Biochemist: The binder covers a surface made mostly of loops, where acidic side chains sit among aromatic and other nonpolar ones, on a cysteine hydrolase from an Anaerolineae bacterium.

The target sequence is: MKTALLVIDAQANMFDEEFCVYNAEKITKNICALIAKAREIGTHLIYIRNNGGEDGPDQPNTPGWEIHTPFAPLPEEKIVDKTSADAFENTDLQEILDKQKIEYLIIAGMQSEVCITTIGERAVALGYQLTLVEDAHTTFDFDDLRATDAIQTANEKFSEIASCKKTGEIFF

The starting minibinder, 68 residues long, is: SSFKYMTRQNMVRFFIKELRKIARNKDLSDDDRARAEELIDALSKVDYDSDEADVVIDAARQFVRKLR

In silico complex, binder last:
């Protein structure tokens, strides 16, 4: 079964020193481990990158929009730019996956309650087998939504409709 | 939460950071630094589910853009 790793919205603005995602150091370590393993085995690695609005943190061609430096793509690795929570919507993602005959998706990145959840649900609806890496996605802590609660909710959802595994349990 | 909610959160976070740079910049006028502090306070209080959040975000955007 052909597999791809999707690294979702792992952009520099999410790791800003003043405002960074919950548990950023561990999430960085885990995502780096997934990337290294995928490269070692030759698994397809695709970066999903959000193109945000003018003057915002992820406006194209600004420092915050770039993939976070520890995750830097190699020249041959694909980047799919998106403008909504759903990376399949108005993008080449499904075409890329179909050309490579990908049937299984492993997903990691940000934000647990938004793009991770939306992309994961869409992938399942499209018929892909899916694993969410339960310790390699995160979000921001807000007064009305704790990051830990958002992470747990995503993990519970995907344990029901797909599969969840820890970084150390991922084999490509 | 919806993509619009997330976008508002991210814009608020970003503009608070930019406005803090302005508020701390002693080369700028007292009026500009005070306005930056007003906008930080307003952004800190937005309801991310309300379209009124976009009004405050736009005010911050216009102010930061003016000083670039």
């Amino acid at each position: 079964m052909k597999t791809a790793l999707l690294v979702i919205d792992a952009q520099a603005n999410m790791f800003d020193e003043e405002f960074c995602v919950y548990n950023a150091e561990k999430i960085t370590k885990n995502i780096c481990a997934l990337i290294a393993k995928a490269r070692e085995i030759g698994t397809h690695l695709i970066y999903i990158r959000n193109n945000g609005g003018e003057d915002g943190p992820d406006q194209p061609n600004t420092p915050g929009w770039e993939i976070h430096t520890p995750f830097a793509p190699l020249p041959e690795e694909k980047i799919v730019d998106k403008t909504s929570a759903d990376a399949f919507e108005n993008t080449d993602l499904q075409e890329i996956l179909d050309k490579q005959k990908i049937e299984y998706l492993i997903i990691a990145g940000m934000q647990s309650e938004v793009c991770i959840t939306t992309i994961g649900e869409r992938a399942v609806a499209l018929g892909y087998q899916l694993t969410l890496v339960e310790d390699a996605h995160t979000t921001f802590d807000f007064d009305d939504l704790r990051a830990t609660d958002a992470i747990q909710t995503a993990n519970e959802k995907f344990s029901e409709i797909a599969s969840c595994k820890k970084t150390g349990e991922i084999f490509f | 939460s919806s993509f619009k909610y997330m976008t508002r959160q991210n814009m608020v976070r970003f503009f608070i950071k930019e406005l803090r740079k302005i508020a701390r910049n002693k080369d700028l006028s007292d009026d500009d630094r005070a306005r930056a502090e007003e906008l930080i306070d307003a952004l800190s209080k937005v309801d991310y589910d309300s379209d009124e959040a976009d009004v405050v975000i736009d005010a911050a955007r216009q102010f930061v853009r003016k000083l670039r």

Structural biologist: It meets that surface mainly through helix 1, with helix 3 alongside. All the structures and binding outcomes we discuss are computed, not measured.

Biochemist: In helix 1, binder Arg13 hydrogen-bonds to target Asn13 and rests on Phe19 and Phe140, while binder Arg20 pairs with target Glu18. Any binding benefit from R13E/R20K?

Structural biologist: None. It's a large predicted liability, with no reliable bound arrangement. Placing glutamate near an acidic surface may be responsible, but I can't separate the two mutations.

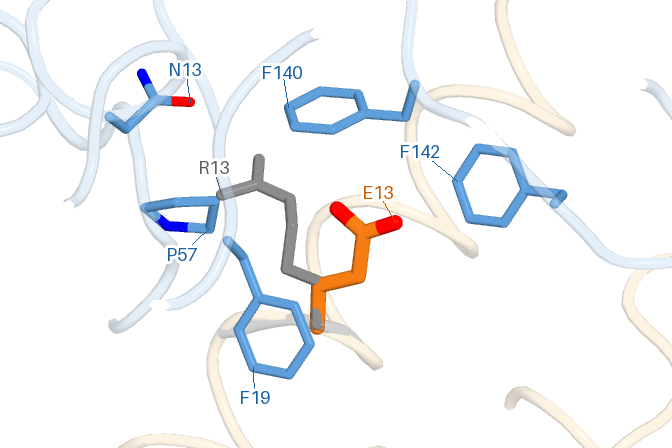
R13E, overlaid on the earlier pose near target Asn13, Phe19 and Phe140, with the old side chain gray, the new one orange and target residues blue. Throughout, dashed lines are the polar contacts of just the one model drawn; the text counts only contacts that most of the models share.

Biochemist: Binder Phe3 sits against target Thr83, Ser84, Ala85 and Cys115, and binder Tyr5 hydrogen-bonds to target Asp144. Before I order F3D/Y5F, does it hurt binding?

Structural biologist: Yes, predicted binding suffers. Asp3 keeps only target Ser84 and lies near the negative Glu89, while Phe5 has no lasting partner. Lost packing and charge repulsion probably contribute.

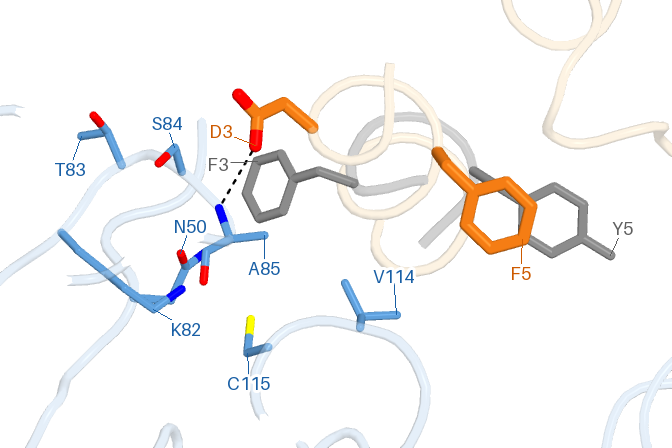
F3D/Y5F, with target Thr83, Ser84, Ala85 and Cys115.

Biochemist: R13M/F15Y/R65N replaces binder Arg13 again, along with Phe15, which touches target Asp55, and helix 3's Arg65, which pairs with target Glu54 and Asp55. Is binding increased, decreased or unchanged?

Structural biologist: Sharply decreased in the prediction, with no trustworthy pose to inspect. Both designs lacking Arg13 fare this way, suggesting it matters, though neither isolates it.

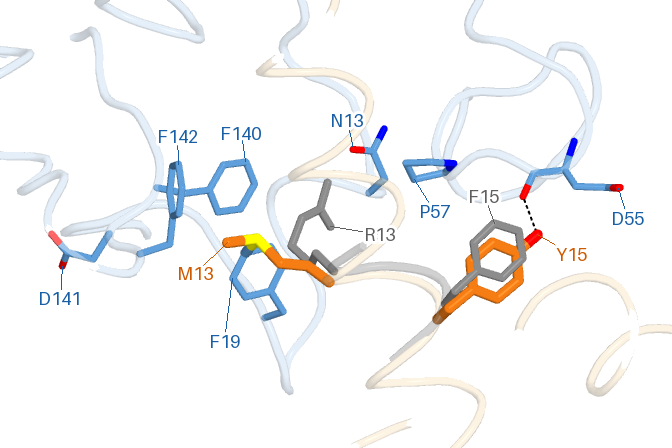
R13M/F15Y, with target Asn13, Phe19, Asp55 and Phe140.

Biochemist: Y5F/R61N removes Tyr5's hydroxyl and replaces helix 3's Arg61, which bonds to the target's Glu54 backbone and touches Asp55. Would that raise or lower binding?

Structural biologist: Neither, by prediction, so the starting design remains the current lead. Phe5 loses target Asp144, while Asn61 hydrogen-bonds to target Asp55. The old bonds may be dispensable, or the new one may compensate.

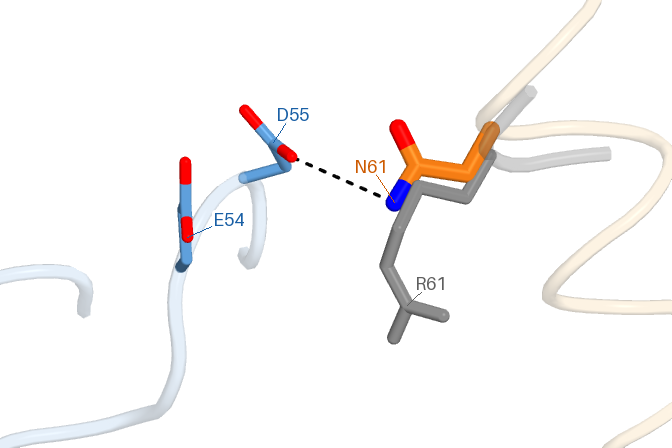
R61N beside target Glu54 and Asp55.

Biochemist: Binder Met6 lies against target Gln111, Val114 and Cys115, and Arg65 has its two salt bridges. Would M6I/R65I mature affinity?

Structural biologist: No, it erodes predicted affinity. Ile6 reaches only target Val114, and Ile65 touches target Asp55 without pairing charges. Binder Arg68 loses its bridge too. Both reach and positive charge may be missed.

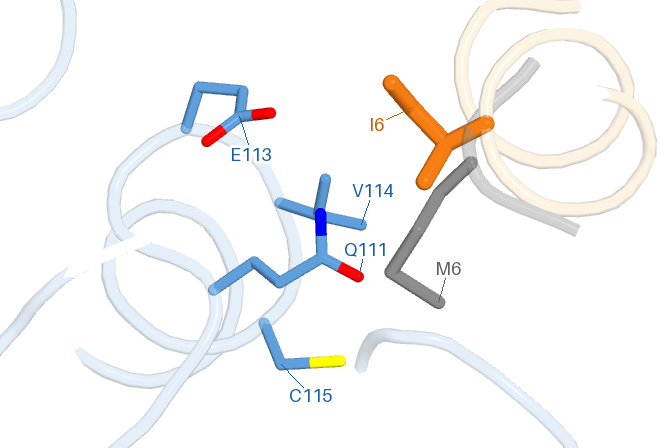
M6I beside target Gln111, Val114 and Cys115.

Biochemist: Binder Tyr5 bonds to target Asp144, and binder Gln9 leans on target Phe142. Any benefit from Y5R/Q9L?

Structural biologist: Yes, a predicted benefit, making this the current lead. Arg5 forms a salt bridge with Asp144, and Leu9 lies against Phe142. Each plausibly suits its partner better: a cation for a carboxylate, a hydrocarbon for a ring.

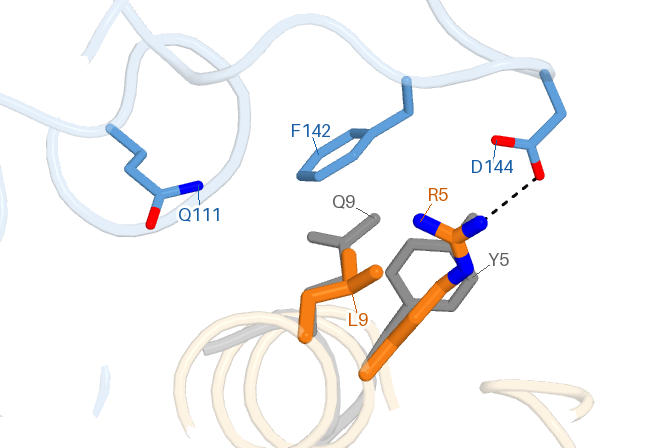
Y5R/Q9L, with target Phe142 and Asp144.

Biochemist: R5Y/F14Y changes that bridging arginine and binder Phe14, which covers target Gly56 and Pro57. Does it hurt?

Structural biologist: Yes, modelled binding suffers badly. Tyr5 holds no stable contact, while Tyr14 keeps the same neighbors. The lost salt bridge is a likely cause, though the added hydroxyl at 14 could also cost something.

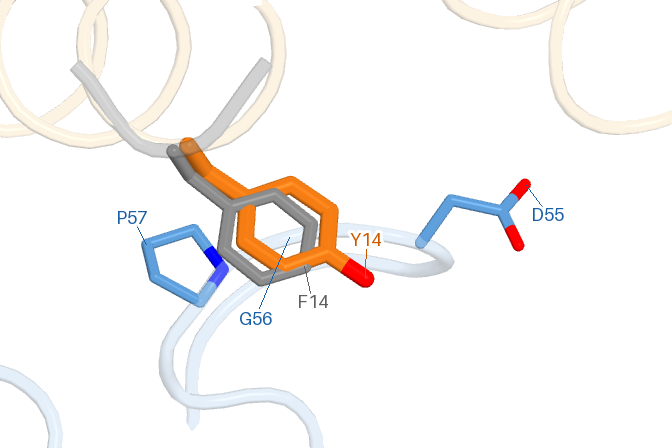
F14Y beside target Gly56 and Pro57.

Biochemist: Binder Phe3 occupies the target patch around Ala85 and Cys115, Val12 has no regular partner, and Arg61 meets target Glu54 and Asp55. How would you classify binding with F3W/V12A/R61V?

Structural biologist: Increased, as computed, and this becomes the current lead. Trp3 additionally reaches target Asn50, Ala12 meets target Phe142, and Val61 touches target Asp55. Binder Arg5 and Ile16 gain target Asp143 and Phe142, respectively. A larger ring and a smaller residue at 12 may seat the helix better, but the credit belongs to the set.

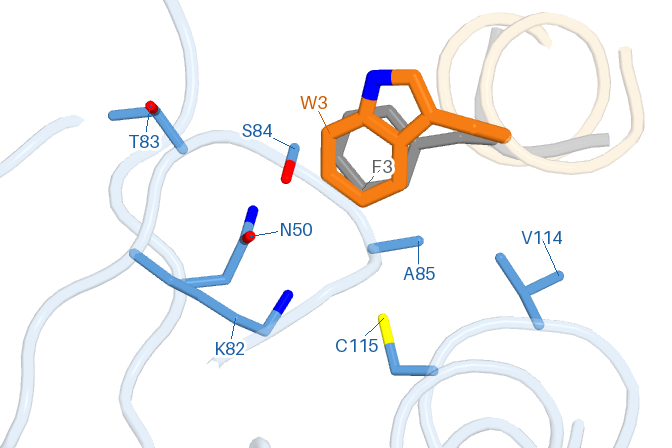
F3W among target Asn50, Thr83, Ala85 and Cys115.

Biochemist: Binder Asn10 hydrogen-bonds to target Gln111, while binder Phe15 and Arg65 engage target Asp55. Would N10H/F15W/R65G raise or lower binding?

Structural biologist: Lower it, the predictions say. His10 keeps the bond and adds target Met14 and Pro57, and Trp15 bonds to Asp55's backbone, but Gly65 contacts nothing. Losing a salt bridge and putting flexible glycine in a helix may outweigh those gains.

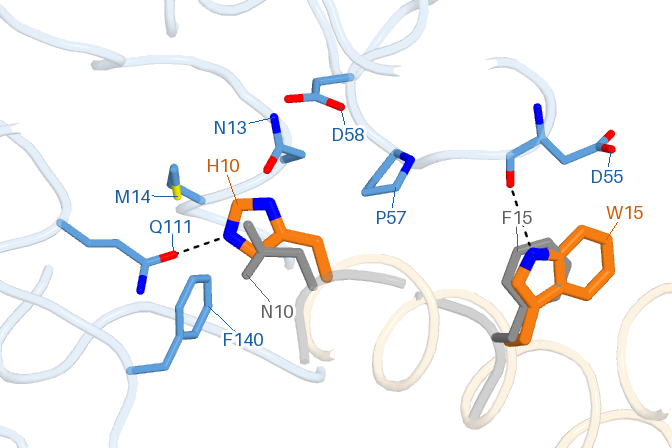
N10H/F15W, with target Met14, Asp55, Pro57 and Gln111.

Biochemist: Binder Lys17 pairs with target Asp16 and touches Glu18, while Tyr48, in a binder loop, just grazes target Asp143. Is K17H/Y48R affinity-maturing?

Structural biologist: No, predicted affinity falls steeply. His17 only hydrogen-bonds to Asp16. Arg48 pairs with Asp143, but binder Arg5 loses both its bridges. Mostly neutral histidine probably replaces lysine poorly, and the arginines may compete.

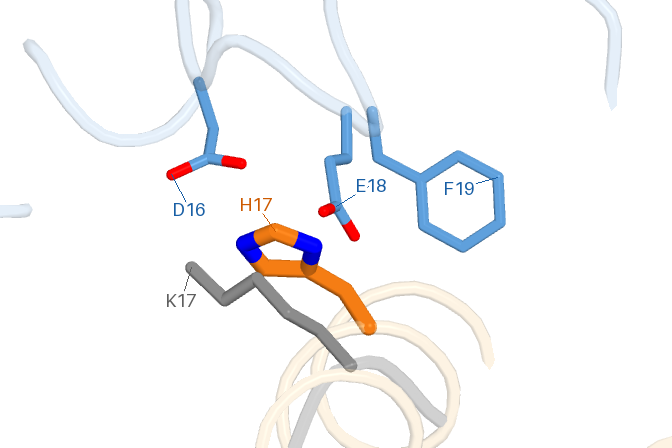
K17H beside target Asp16, Glu18 and Phe19.

Biochemist: In the current lead, Arg5 bridges target Asp143 and Asp144, and Met6 contacts target Gln111 and Val114. Any benefit from R5Y/M6Q?

Structural biologist: None, it's a predicted liability. Tyr5 manages a hydrogen bond to Asp143, and Gln6 retains only Val114. I infer that charge is missed at 5, and a polar amide may suit valine poorly.

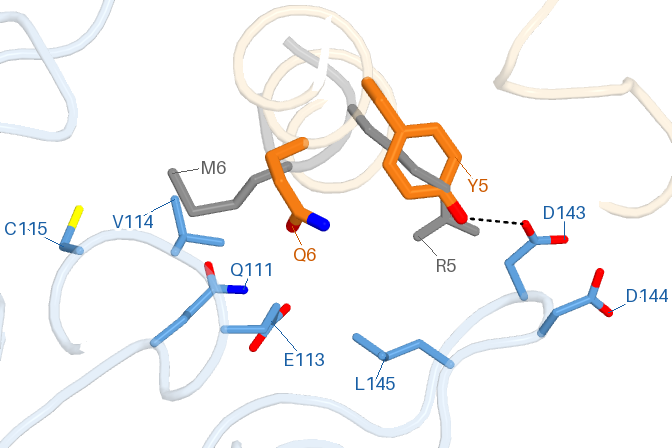
R5Y/M6Q, with target Gln111, Val114, Asp143 and Asp144.

Biochemist: Binder Trp3 spans target Asn50 and the Ala85 patch, and binder Phe14 covers target Gly56 and Pro57. Before W3F/F14Y goes on the order sheet, does it hurt?

Structural biologist: Yes, computed binding suffers. Phe3 touches target Val114 but not Asn50, while Tyr14 keeps its partners. The smaller ring may fill less space, or the hydroxyl may be costly to bury. Both Tyr14 designs lose ground, though each carries another mutation.

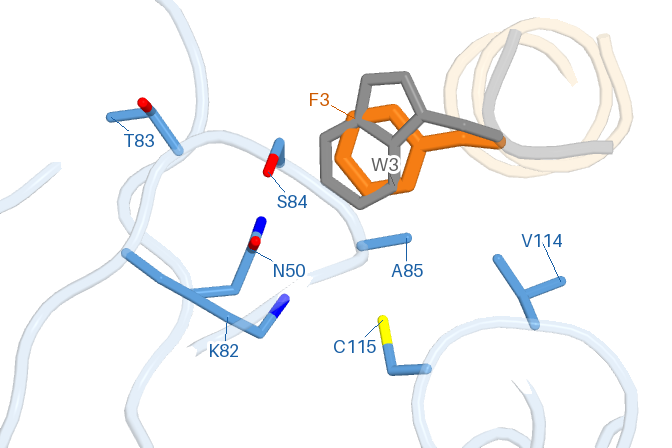
W3F among target Asn50, Ala85, Val114 and Cys115.

Biochemist: Binder Ala12 touches target Phe142, and binder Phe15 touches target Asp55. Is binding increased, decreased or unchanged with A12F/F15M?

Structural biologist: Essentially unchanged in the prediction, so the current lead stays. Phe12 and binder Ile16 lose Phe142, and Met15 only brushes Asp55. The contacts don't explain why this costs so little.

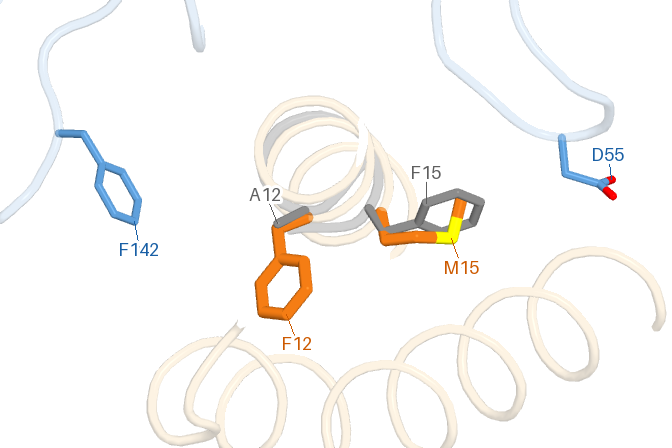
A12F/F15M, with target Asp55 and Phe142.

Biochemist: Binder Arg5 pairs with its two aspartates, and Leu9 rests on target Phe142 and Asp143. Would R5K/L9I raise or lower binding?

Structural biologist: Neither is expected, and the mutations aren't kept. Lys5 still bridges target Asp144, and Ile9 still meets Phe142. Preserving a cation and a hydrophobic side chain seems enough.

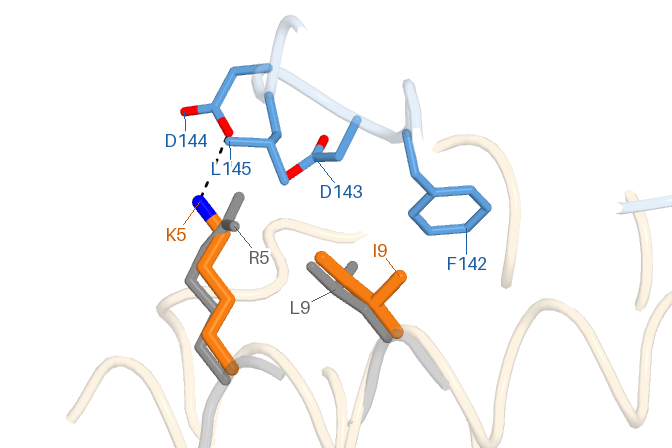
R5K/L9I beside target Phe142, Asp143 and Asp144.

Biochemist: Binder Ala12 and Ile16 both touch target Phe142, and Ile16 also meets target Phe19. Would A12L/I16G mature affinity?

Structural biologist: No, it severely erodes modelled affinity. Neither new residue stays in contact, and binder Asn10 loses its bond to target Gln111. Since bulky Phe12 is tolerated alongside Met15, I suspect glycine, which removes packing and can loosen a helix.

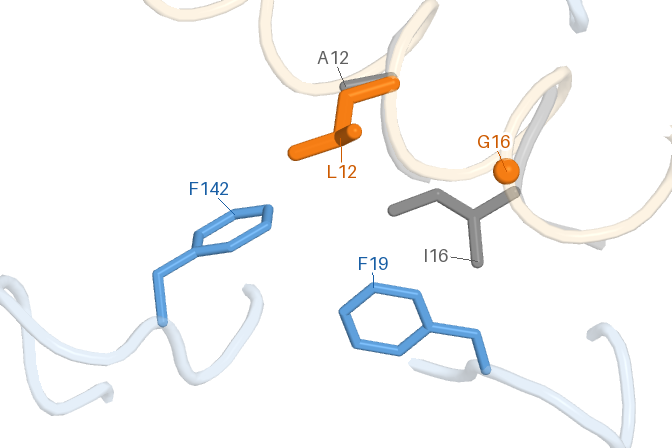
A12L/I16G, with target Phe19 and Phe142.

Biochemist: Binder Phe15 lies against target Asp55, while Leu19, further along binder helix 1, has no consistent target contact. Any benefit from F15Q/L19N?

Structural biologist: Yes, a predicted benefit, and this is now the current lead. Gln15 hydrogen-bonds to Asp55's backbone, and binder Phe14 gains contact with that aspartate. An amide may suit this polar spot, though Trp15 makes such a bond in a losing design. Asn19 stays off the target, so its role is unclear.

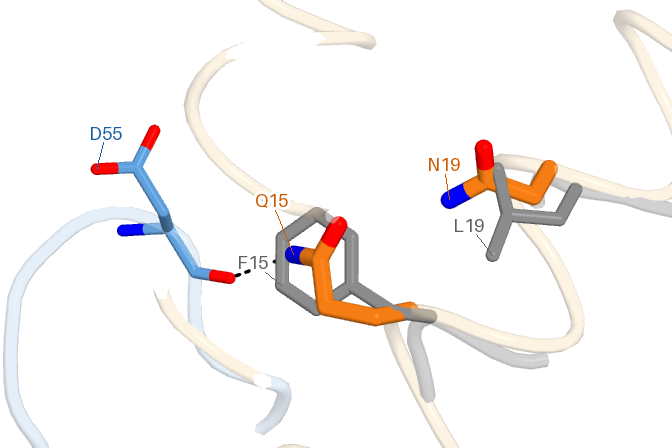
F15Q/L19N, with target Asp55.

Biochemist: Binder Arg20 pairs with target Glu18, and binder Val61 touches target Asp55. How would you classify binding with R20S/V61E?

Structural biologist: Greatly decreased, by prediction, with no dependable placement on the target. Plausibly it removes an attraction at one acidic loop and adds repulsion at another.

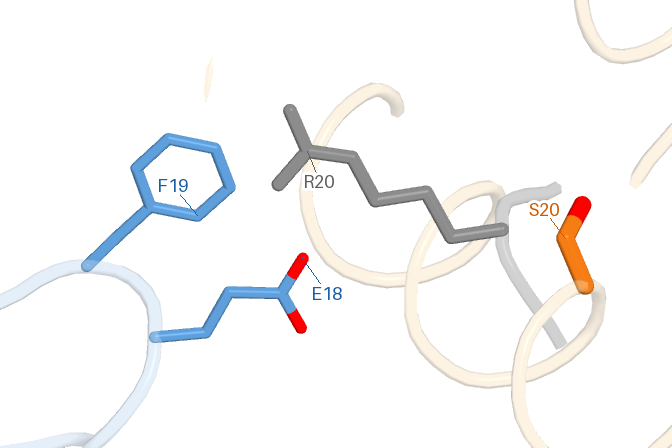
R20S, overlaid on the earlier pose beside target Glu18 and Phe19.

Biochemist: Binder Asn10 bonds to target Gln111, and binder Lys17 bridges target Asp16 while lying along Glu18 and Phe19. Is N10I/K17Y affinity-maturing?

Structural biologist: No, expected affinity drops heavily. Ile10 trades its hydrogen bond for contact with target Pro57, and Tyr17 trades the salt bridge for a hydrogen bond. Binder Arg24 takes over Glu18 from Arg20. The new contacts probably can't repay the lost polar pairings.

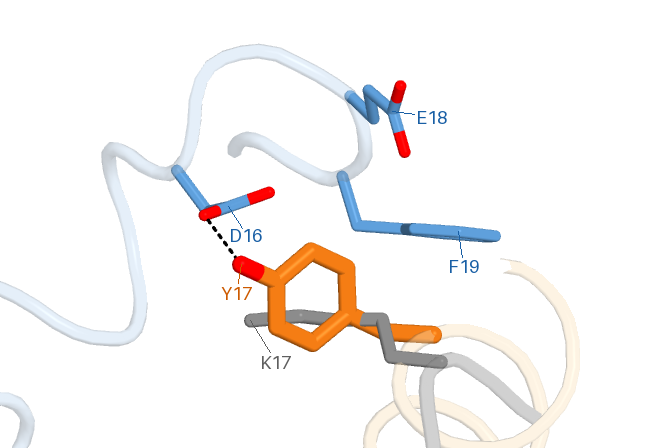
K17Y beside target Asp16, Glu18 and Phe19.

Biochemist: Which design comes out best overall?

Structural biologist: The one combining Y5R/Q9L, F3W/V12A/R61V and F15Q/L19N. It is predicted to bind far better than the start, with a confidently modelled interface.

Its sequence is: SSWKRMTRLNMARFQIKENRKIARNKDLSDDDRARAEELIDALSKVDYDSDEADVVIDAAVQFVRKLR

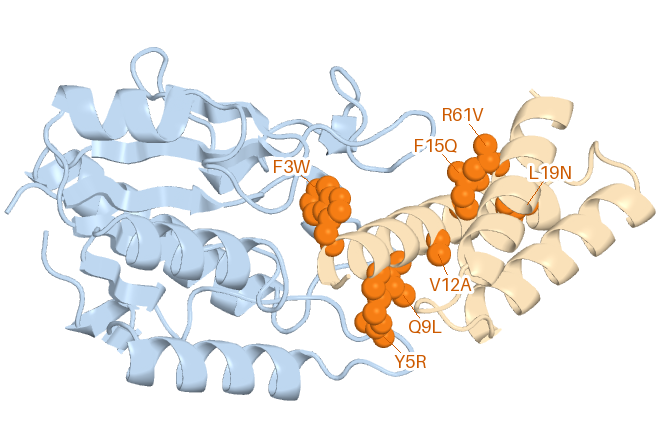
The final complex, with the target pale blue, the binder pale orange and side chains that differ from the start as orange spheres.

Biochemist: So what does this target want from a binder?

Structural biologist: The predictions favor a helix with nonpolar packing flanked by positive charges. For packing, they favor a large aromatic at binder position 3 against target Ala85 and Cys115, methionine at 6 by target Val114, leucine or isoleucine at 9 on target Phe142, phenylalanine at 14 over target Pro57, and isoleucine at 16 on target Phe19.

For charge, they favor arginine or lysine at 5 facing target Asp144, binder Lys17 and Arg20 facing target Asp16 and Glu18, and binder Arg65 and Arg68 facing target Asp55. They also favor keeping binder Arg13 across target Phe19 and Phe140, with amides at 10 and 15 bonding to target Gln111 and the Asp55 backbone. Binder positions 12 and 61 accept several uncharged side chains.

Because the mutations come in groups, these preferences are inferences. Taken together, the predictions disfavor adding carboxylates near the acidic loops, removing the cations that pair with them, adding a hydroxyl to binder Phe14, and putting glycine at helical contact positions.